# Side-chain swaps in an antibody Fv modelled against a LytTR domain

The target is a LytTR family DNA-binding domain-containing protein from Bacteroidota.

Target sequence: MSTFIYYAFTIAHLVLKDGEQIRVGLTMDELEEKLDPDDFFRVNRQHIIHVGSINSIQQYSSNKLRVVLKREPGREVVVSREKVPLFKQWLDK

Starting Fv: VH: QVQLQESGPGLVKPSETLSLTCSVSGGLGRVHRWTWIRQPPGKGLEWVGYIDVNGDAEYNPSLKSRITISVAPSKNHFSLELTSMTAADTAVYYCARMSIIYVDDGTYWGQGTLVTVSS VL: DIVMTQSPVSLPVTPGEPASISCNSSQSLLDPFGTNLLDWYLQKPGQSPKLMIYLASKRDFGVPDRFSGSGSGTDFTLKISRVEAEDVGVYYCMQSLHDPYTFGPGTRVDIK

Structure prediction before any mutation:
């Protein structure tokens, strides 16, 4: 099961629950459309996260949030300003 | 405001299973950690475990073989079962919502319920 | 398990005077972004614990500004600038960086 997806080196990468990474031939836009929106949220251009991958949500700036991931807690995952209201709604907050 | 209320028996016989339910006002949300904490009389606080609304649970390793924590999102409940009760398990049991959202958020505890293990 | 310790065990105070409580953890409570996952709770007699300070230094809603938290890594302090009678109870620090969550043993604050 994927815990999050990131875009790097011109390709999307799925990070699985065990930490294994799988390169995917779909674009981030295609992945966003195909994934279950109840379980996955695109936080920025480079990251789609699974709800179960979240360890904490912290203030990043006055208008942005940081998601600390369970699997890779040092990865910088920032919810873009325009996504913050939708992200809060997606979290039921 | 979120309100939590523990319910269940106050008296449990040795070797039997404790079953507690926490009722939550206002829904469970997606990322909160629905937590059980206990406090033996006159002693400190011990984290028992938590569950999220997706059913992912974490248990205190000292109790893990005896714990089951469950969630019923449609009923706004989460529950604790603790098997093979002994006198050492006598405590006030609290349910709590421990948010992992550190922006405009609060932590909420129930009032606690005393569970006594006695023959 | 992260072992939490607190000092003093008991702290008798005179109303209007300051109080200071220390909490130490056996491992750093810093996450990768420099956030300390250390909370302070007050349990007043006969009540459930109430969150006072989160992330080492942020006051929870409704907590008076005479309460302040400080510290980082393994060493943390809760200060009450002017103790009032309503501040009596047992103060617990708690870490939530690593499972299992662990509490300190508590510091009893009483009016002498």
């Amino acid at each position: 099961m994927s815990t999050f997806i990131y875009y790097a080196f011109t390709i999307a990468h799925l990070v699985l629950k065990d930490g294994e990474q799988i390169r995917v031939g779909l674009t981030m836009d295609e992945l966003e459309e195909k994934l279950d929106p109840d379980d996955f949220f695109r936080v920025n251009r480079q990251h789609i996260i699974h709800v179960g991958s979240i360890n904490s949500i912290q203030q990043y700036s006055s208008n942005k949030l940081r998601v600390v991931l369970k699997r890779e807690p040092g990865r910088e995952v920032v919810v873009s300003r325009e996504k913050v209201p939708l992200f809060k709604q997606w979290l039921d907050k | 405001q979120v309100q939590l209320q523990e319910s269940g028996p106050g008296l449990v016989k040795p070797s039997e299973t404790l079953s507690l339910t926490c009722s939550v006002s206002g829904g469970l949300g997606r990322v909160h950690r629905w937590t059980w904490i206990r406090q033996p009389p006159g002693k400190g606080l011990e984290w028992v475990g938590y569950i999220d609304v997706n059913g992912d649970a974490e248990y205190n390793p000292s109790l893990k073989s005896r714990i089951t924590i469950s969630v019923a999102p449609s009923k706004n409940h989460f529950s604790l079962e603790l098997t093979s009760m002994t006198a050492a398990d006598t405590a006030v049991y609290y349910c709590a919502r421990m948010s992992i959202i550190y922006v405009d958020d609060g932590t909420y505890w129930g009032q606690g319920t005393l569970v006594t293990v006695s023959s | 398990d992260i072992v939490m310790t607190q000092s003093p065990v008991s702290l008798p105070v005179t109303p209007g005077e300051p109080a200071s409580i220390s909490c130490n953890s056996s491992q750093s409570l810093l996450d990768p972004f420099g956030t300390n996952l250390l909370d302070w709770y007050l349990q007043k007699p006969g009540q459930s614990p109430k969150l006072m300070i989160y992330l080492a230094s942020k006051r929870d809603f409704g907590v008076p500004d005479r309460f302040s938290g400080s510290g980082s890594g393994t060493d943390f302090t809760l200060k009450i600038s002017r103790v009032e009678a309503e501040d009596v109870g047992v103060y617990y620090c708690m870490q939530s960086l690593h499972d299992p969550y662990t509490f300190g043993p508590g510091t009893r604050v009483d009016i002498k």

The site centres on a target strand running from Asn55 to Gln59, and also takes in strand residues Leu65, Arg66 and Val68, the Pro73–Glu76 loop and the helix bearing Trp90 and Leu91. The antibody's CDR-H3 pairs with the central strand, CDR-H1 reaches the helix, and CDR-L1 covers target Gln58 and the loop.

Every structure and binding outcome described here is a computational prediction, not a measurement. Residues are numbered sequentially along each chain. Each mutant is compared with the template, the best design so far.

## 1. Light-chain D31L

The predicted effect of light-chain D31L is negative. Asp31 in CDR-L1 hydrogen-bonds to target Gln58, whereas the leucine mutant cannot be placed reliably on the target. Leucine has no polar side-chain atoms to offer the glutamine amide, which may contribute. The template keeps Asp31.

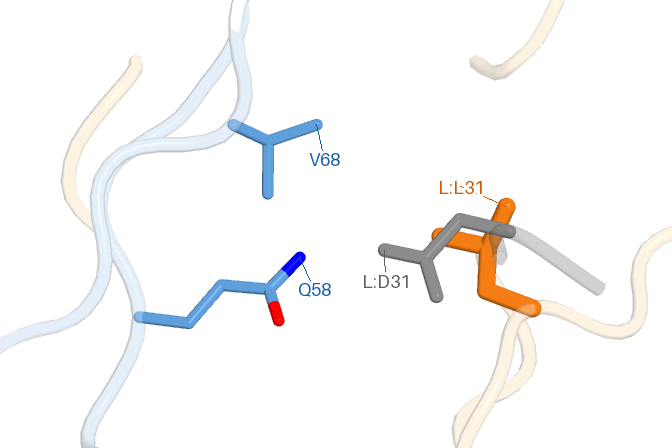
Light-chain D31L, laid onto the template's pose near target Gln58 and Val68, with the old side chain gray, the new one orange and target residues blue. Throughout, dashed lines are the polar contacts of just the one model drawn; some don't hold up in repeat predictions, and the text doesn't count them.

## 2. Light-chain T35G

Light-chain T35G is predicted to be damaging. Thr35, also in CDR-L1, rests against target Gln58 and hydrogen-bonds to it. With glycine, no dependable binding geometry emerges. Removing the side chain gives up both interactions and may loosen the loop, so threonine stays.

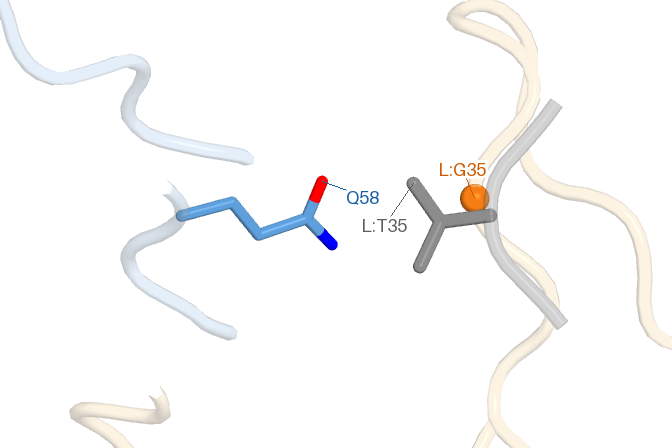
Light-chain T35G beside target Gln58.

## 3. Heavy-chain I101D

Heavy-chain I101D, in CDR-H3, is predicted to be advantageous. Aspartate touches target Ile57 just as isoleucine does, while elsewhere heavy-chain Asp52 gains a salt bridge to target Lys70. The position evidently needs no hydrophobic side chain, although its own contacts do not explain the gain. This mutant becomes the template.

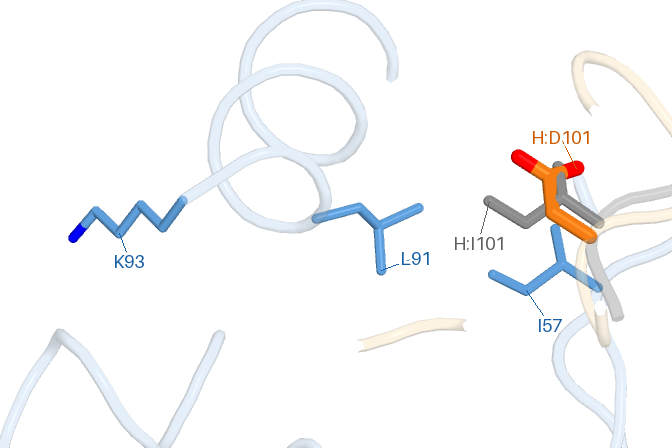
Heavy-chain I101D with target Ile57, Leu91 and Lys93.

## 4. Light-chain F33Y

Light-chain F33Y is predicted to be tolerated, with essentially no change. Phe33 in CDR-L1 lies against target Arg66, Val68, Gly74 and Glu76. Tyrosine keeps most of this packing and adds hydrogen bonds to the target backbone from Pro73 to Glu76, but the heavy-chain Asp52 salt bridge disappears. The new bonds may merely repay the cost of stripping water from the hydroxyl. Phe33 is retained.

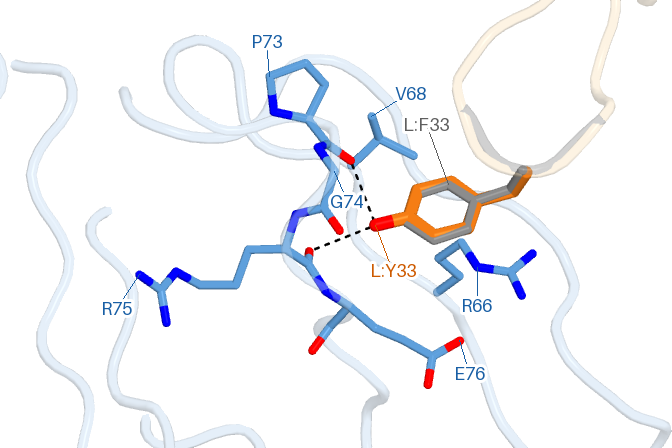
Light-chain F33Y among target Arg66, Val68 and Pro73 to Glu76.

## 5. Light-chain T35V

For light-chain T35V, the predicted effect is positive. Valine gives up threonine's hydrogen bond to target Gln58 but still leans on that residue, and heavy-chain Arg33 gains a hydrogen bond to the backbone of target Asn55. Since the two side chains have nearly the same shape, fit seems to matter more here than the hydroxyl. Val35 is carried forward.

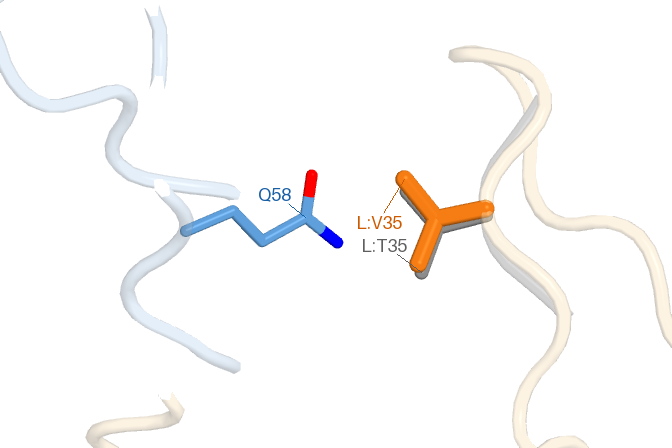
Light-chain T35V next to target Gln58.

## 6. Light-chain L37Y

The predicted effect of light-chain L37Y is neutral. Leu37 in CDR-L1 has no consistent contact with the target, while the longer tyrosine reaches target Ser56 and hydrogen-bonds to it. CDR-H3 packing also increases, but light-chain Asp31 loses its bond to target Gln58, and heavy-chain Arg33 its bond to the target Asn55 backbone. Gains and losses appear to cancel, and the template is unchanged.

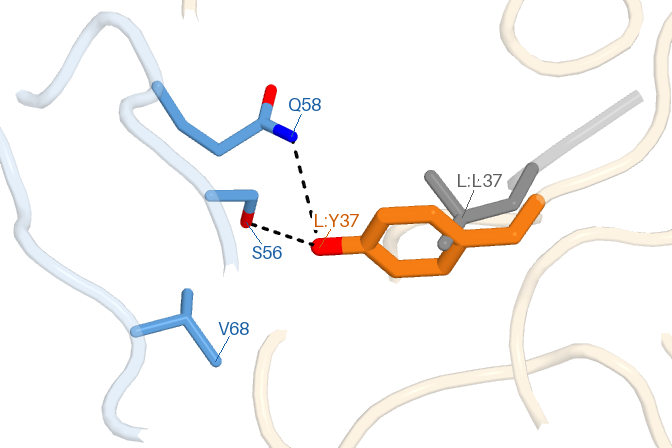
Light-chain L37Y with target Ser56, Gln58 and Val68.

## 7. Light-chain F33R

Light-chain F33R is predicted to be severely damaging. The phenyl ring sits on target Arg66, Val68 and Gly74, and with arginine in its place the complex is no longer modelled with confidence. A flexible, positive side chain probably fits this patch poorly and may be repelled by target Arg66. The swap is dropped.

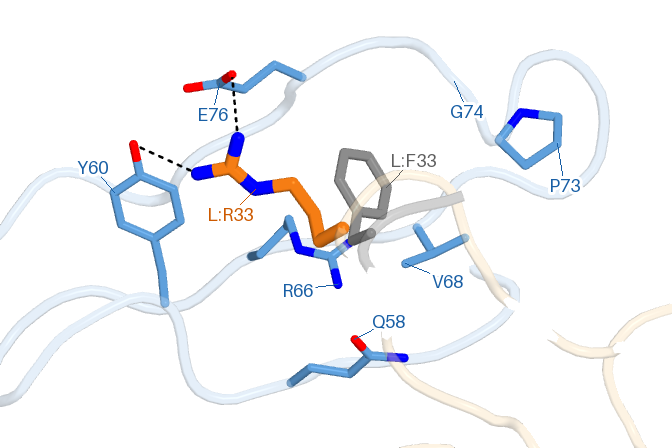
Light-chain F33R with nearby target residues, including Arg66, Val68, Gly74 and Glu76.

## 8. Light-chain V35E

Light-chain V35E has a negative predicted effect. Valine sits against target Gln58, but glutamate only grazes it. The longer, charged side chain presumably favors solvent over this close fit. Val35 remains.

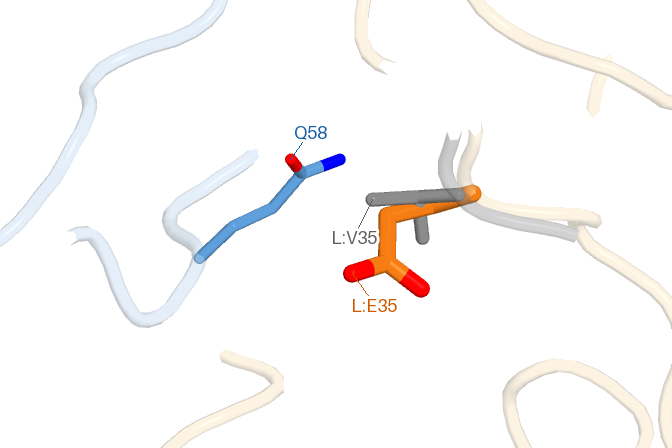
Light-chain V35E alongside target Gln58.

## 9. Light-chain P32E

The predicted effect of light-chain P32E is strongly negative. Both proline and glutamate contact target Pro73 and Gly74, so the contacts do not account for the loss. Proline's ring may hold CDR-L1 in a shape that presents its neighbours to the target. The template keeps Pro32.

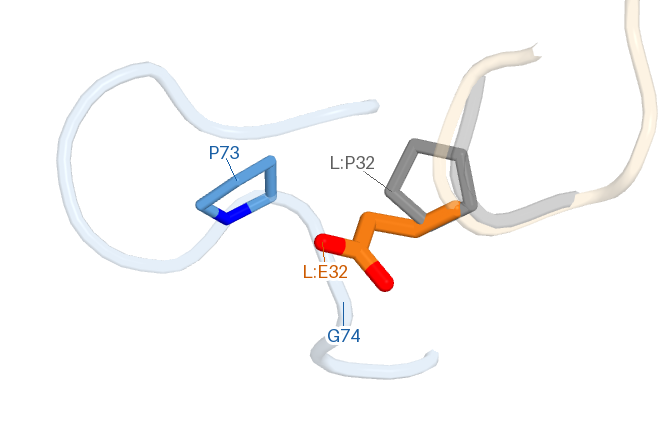
Light-chain P32E against target Pro73 and Gly74.

## 10. Heavy-chain R33Q

Heavy-chain R33Q is predicted to be highly damaging. Arg33 in CDR-H1 hydrogen-bonds to both the side chain and the backbone of target Asn55, whereas the glutamine mutant has no trustworthy pose. Glutamine is polar too, but likely lacks the reach and the multiple donors to serve both partners. Arg33 stays.

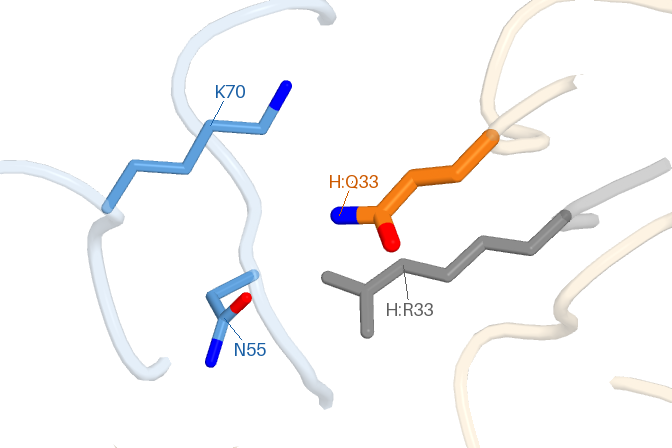
Heavy-chain R33Q near target Asn55 and Lys70.

## 11. Heavy-chain V31K

Heavy-chain V31K, in CDR-H1, is predicted to be strongly advantageous. Valine touches only target Leu91; lysine keeps that contact and adds a salt bridge to target Asp92. Neighbouring heavy-chain Arg30 gains a hydrogen bond to the target Leu91 backbone, while heavy-chain Asp101 leaves target Ile57. Lysine seems to suit the helix because its hydrocarbon stem can cover the leucine while its amine meets the acid. This mutant is the new template.

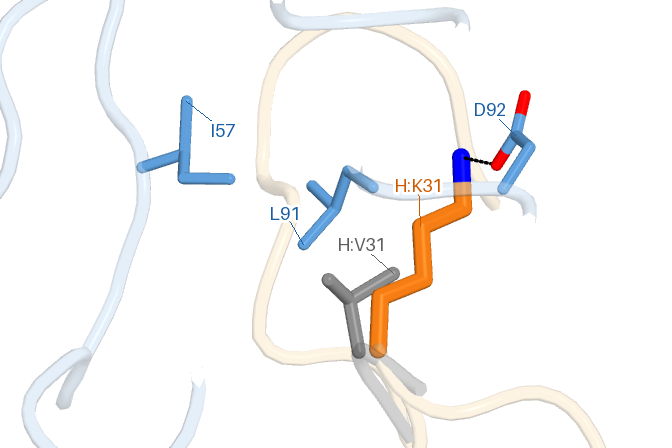
Heavy-chain V31K with target Ile57, Leu91 and Asp92.

## 12. Light-chain V35T

Light-chain V35T, a reversion, is predicted to be tolerated, making little difference. Threonine restores the hydrogen bond to target Gln58 and preserves the packing, while heavy-chain Arg30 loses its bond to the target Leu91 backbone. Valine's earlier edge is not seen in this template, suggesting that either small, branched side chain can serve. Val35 is kept.

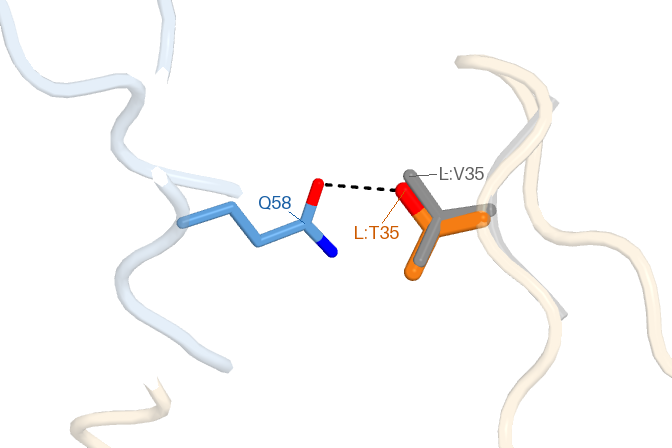
Light-chain V35T beside target Gln58.

## 13. Heavy-chain I100L

For heavy-chain I100L, the predicted effect is sharply negative. Like isoleucine, leucine contacts target Ile54 and Asn55 and pairs through its backbone with target Ile57. However, heavy-chain Arg30 and Arg33 lose their bonds to the backbone of target Leu91 and Asn55, respectively, and Arg33 lies close to the like-charged target Lys70. Moving the side-chain branch outward may unsettle the CDR-H3 strand and shift CDR-H1 with it. Ile100 is retained.

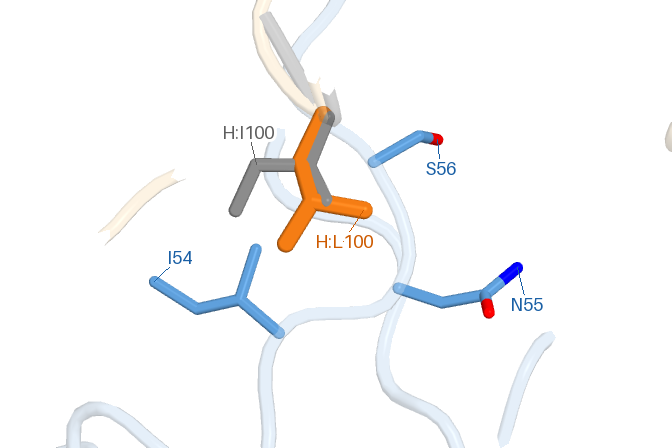
Heavy-chain I100L against target Ile54, Asn55 and Ser56.

## 14. Heavy-chain K31L

Heavy-chain K31L is predicted to be very damaging. Leucine still touches target Leu91 and also reaches target Ile57, but the salt bridge to target Asp92 is gone. Heavy-chain Arg30 also loses its packing on target Trp90 and its bond to the target Leu91 backbone. Extra hydrophobic contact apparently cannot replace the charge pair, and Lys31 stays.

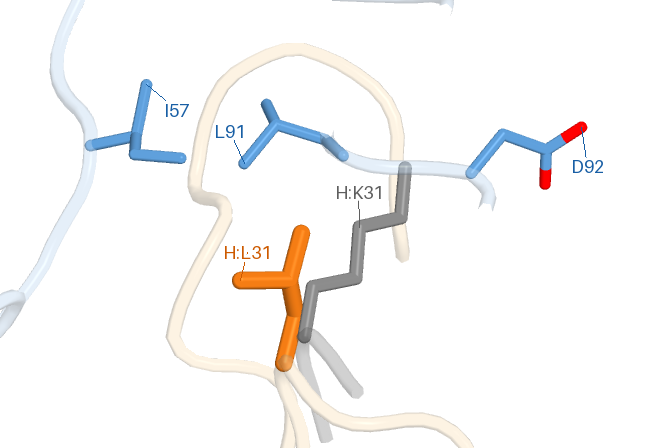
Heavy-chain K31L near target Ile57, Leu91 and Asp92.

## 15. Light-chain F33L

Light-chain F33L has a large negative predicted effect. Of phenylalanine's target partners, Arg66, Val68, Gly74 and Glu76, leucine retains only Arg66. Taken with the tyrosine and arginine mutants, this points to a need for a broad aromatic ring rather than hydrophobicity alone. The template keeps Phe33.

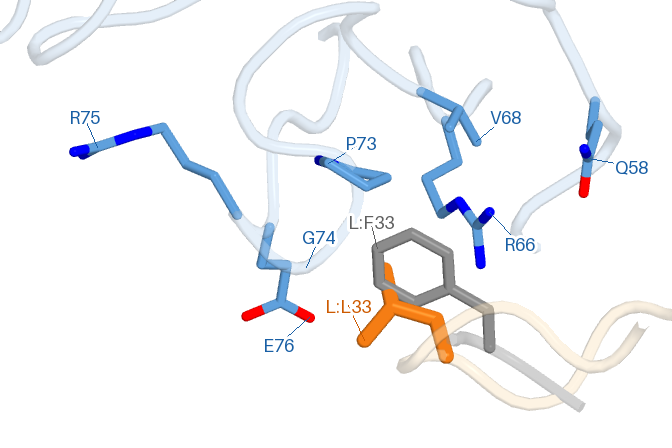
Light-chain F33L with surrounding target residues, including Arg66, Val68, Gly74 and Glu76.

## 16. Heavy-chain K31S

The predicted effect of heavy-chain K31S is strongly negative. Serine maintains contact with target Leu91 but cannot form lysine's salt bridge to target Asp92. Heavy-chain Arg30 picks up a salt bridge to target Asp38, evidently without making up the loss. Valine, leucine and serine all fall far short of lysine, which suggests that the long, positive side chain is what counts. The swap is not kept.

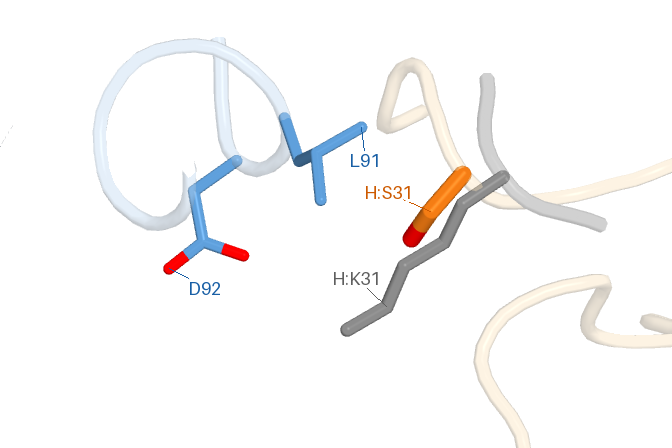
Heavy-chain K31S with target Leu91 and Asp92.

## The best design and what the predictions favor

The best design is mutant 11, which combines heavy-chain V31K and I101D with light-chain T35V. It is predicted to be far better than the starting Fv, and its interface is modelled with confidence.

Final Fv: VH: QVQLQESGPGLVKPSETLSLTCSVSGGLGRKHRWTWIRQPPGKGLEWVGYIDVNGDAEYNPSLKSRITISVAPSKNHFSLELTSMTAADTAVYYCARMSIDYVDDGTYWGQGTLVTVSS VL: DIVMTQSPVSLPVTPGEPASISCNSSQSLLDPFGVNLLDWYLQKPGQSPKLMIYLASKRDFGVPDRFSGSGSGTDFTLKISRVEAEDVGVYYCMQSLHDPYTFGPGTRVDIK

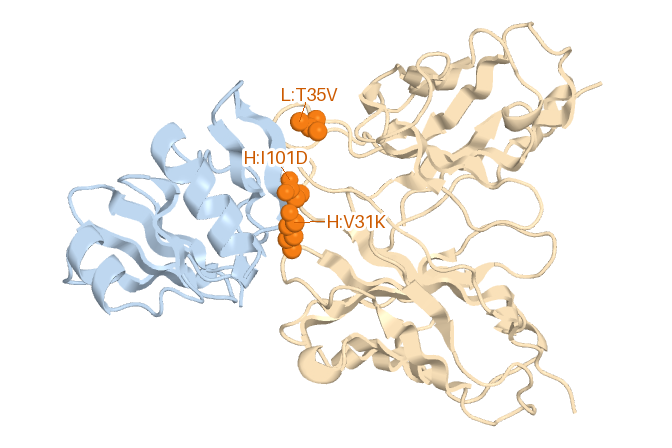
The final complex, with the target pale blue, the Fv pale orange and the side chains that differ from the start as orange spheres.

In the heavy chain, the predictions favor lysine at 31 to span target Leu91 and Asp92, arginine at 33 to bond with target Asn55, and isoleucine at 100 where CDR-H3 pairs with the target strand. Aspartate is preferred to isoleucine at 101, for unclear reasons. Heavy-chain Arg30, Tyr102, Val103 and Asp104, the last paired with target Lys88, also support the modelled interface but are untested.

In the light chain, they favor aspartate at 31 and a small, branched residue at 35, both meeting target Gln58, with proline at 32 against the target loop. Position 33 calls for phenylalanine or tyrosine over target Arg66 and Val68. Tyrosine at 37 adds contacts without predicted benefit.

The changes to avoid, according to the predictions, are uncharged residues at heavy-chain 31, glutamine at heavy-chain 33 and even the conservative leucine at heavy-chain 100. In the light chain, they are leucine at 31, glutamate at 32, non-aromatic residues at 33, and glycine or glutamate at 35.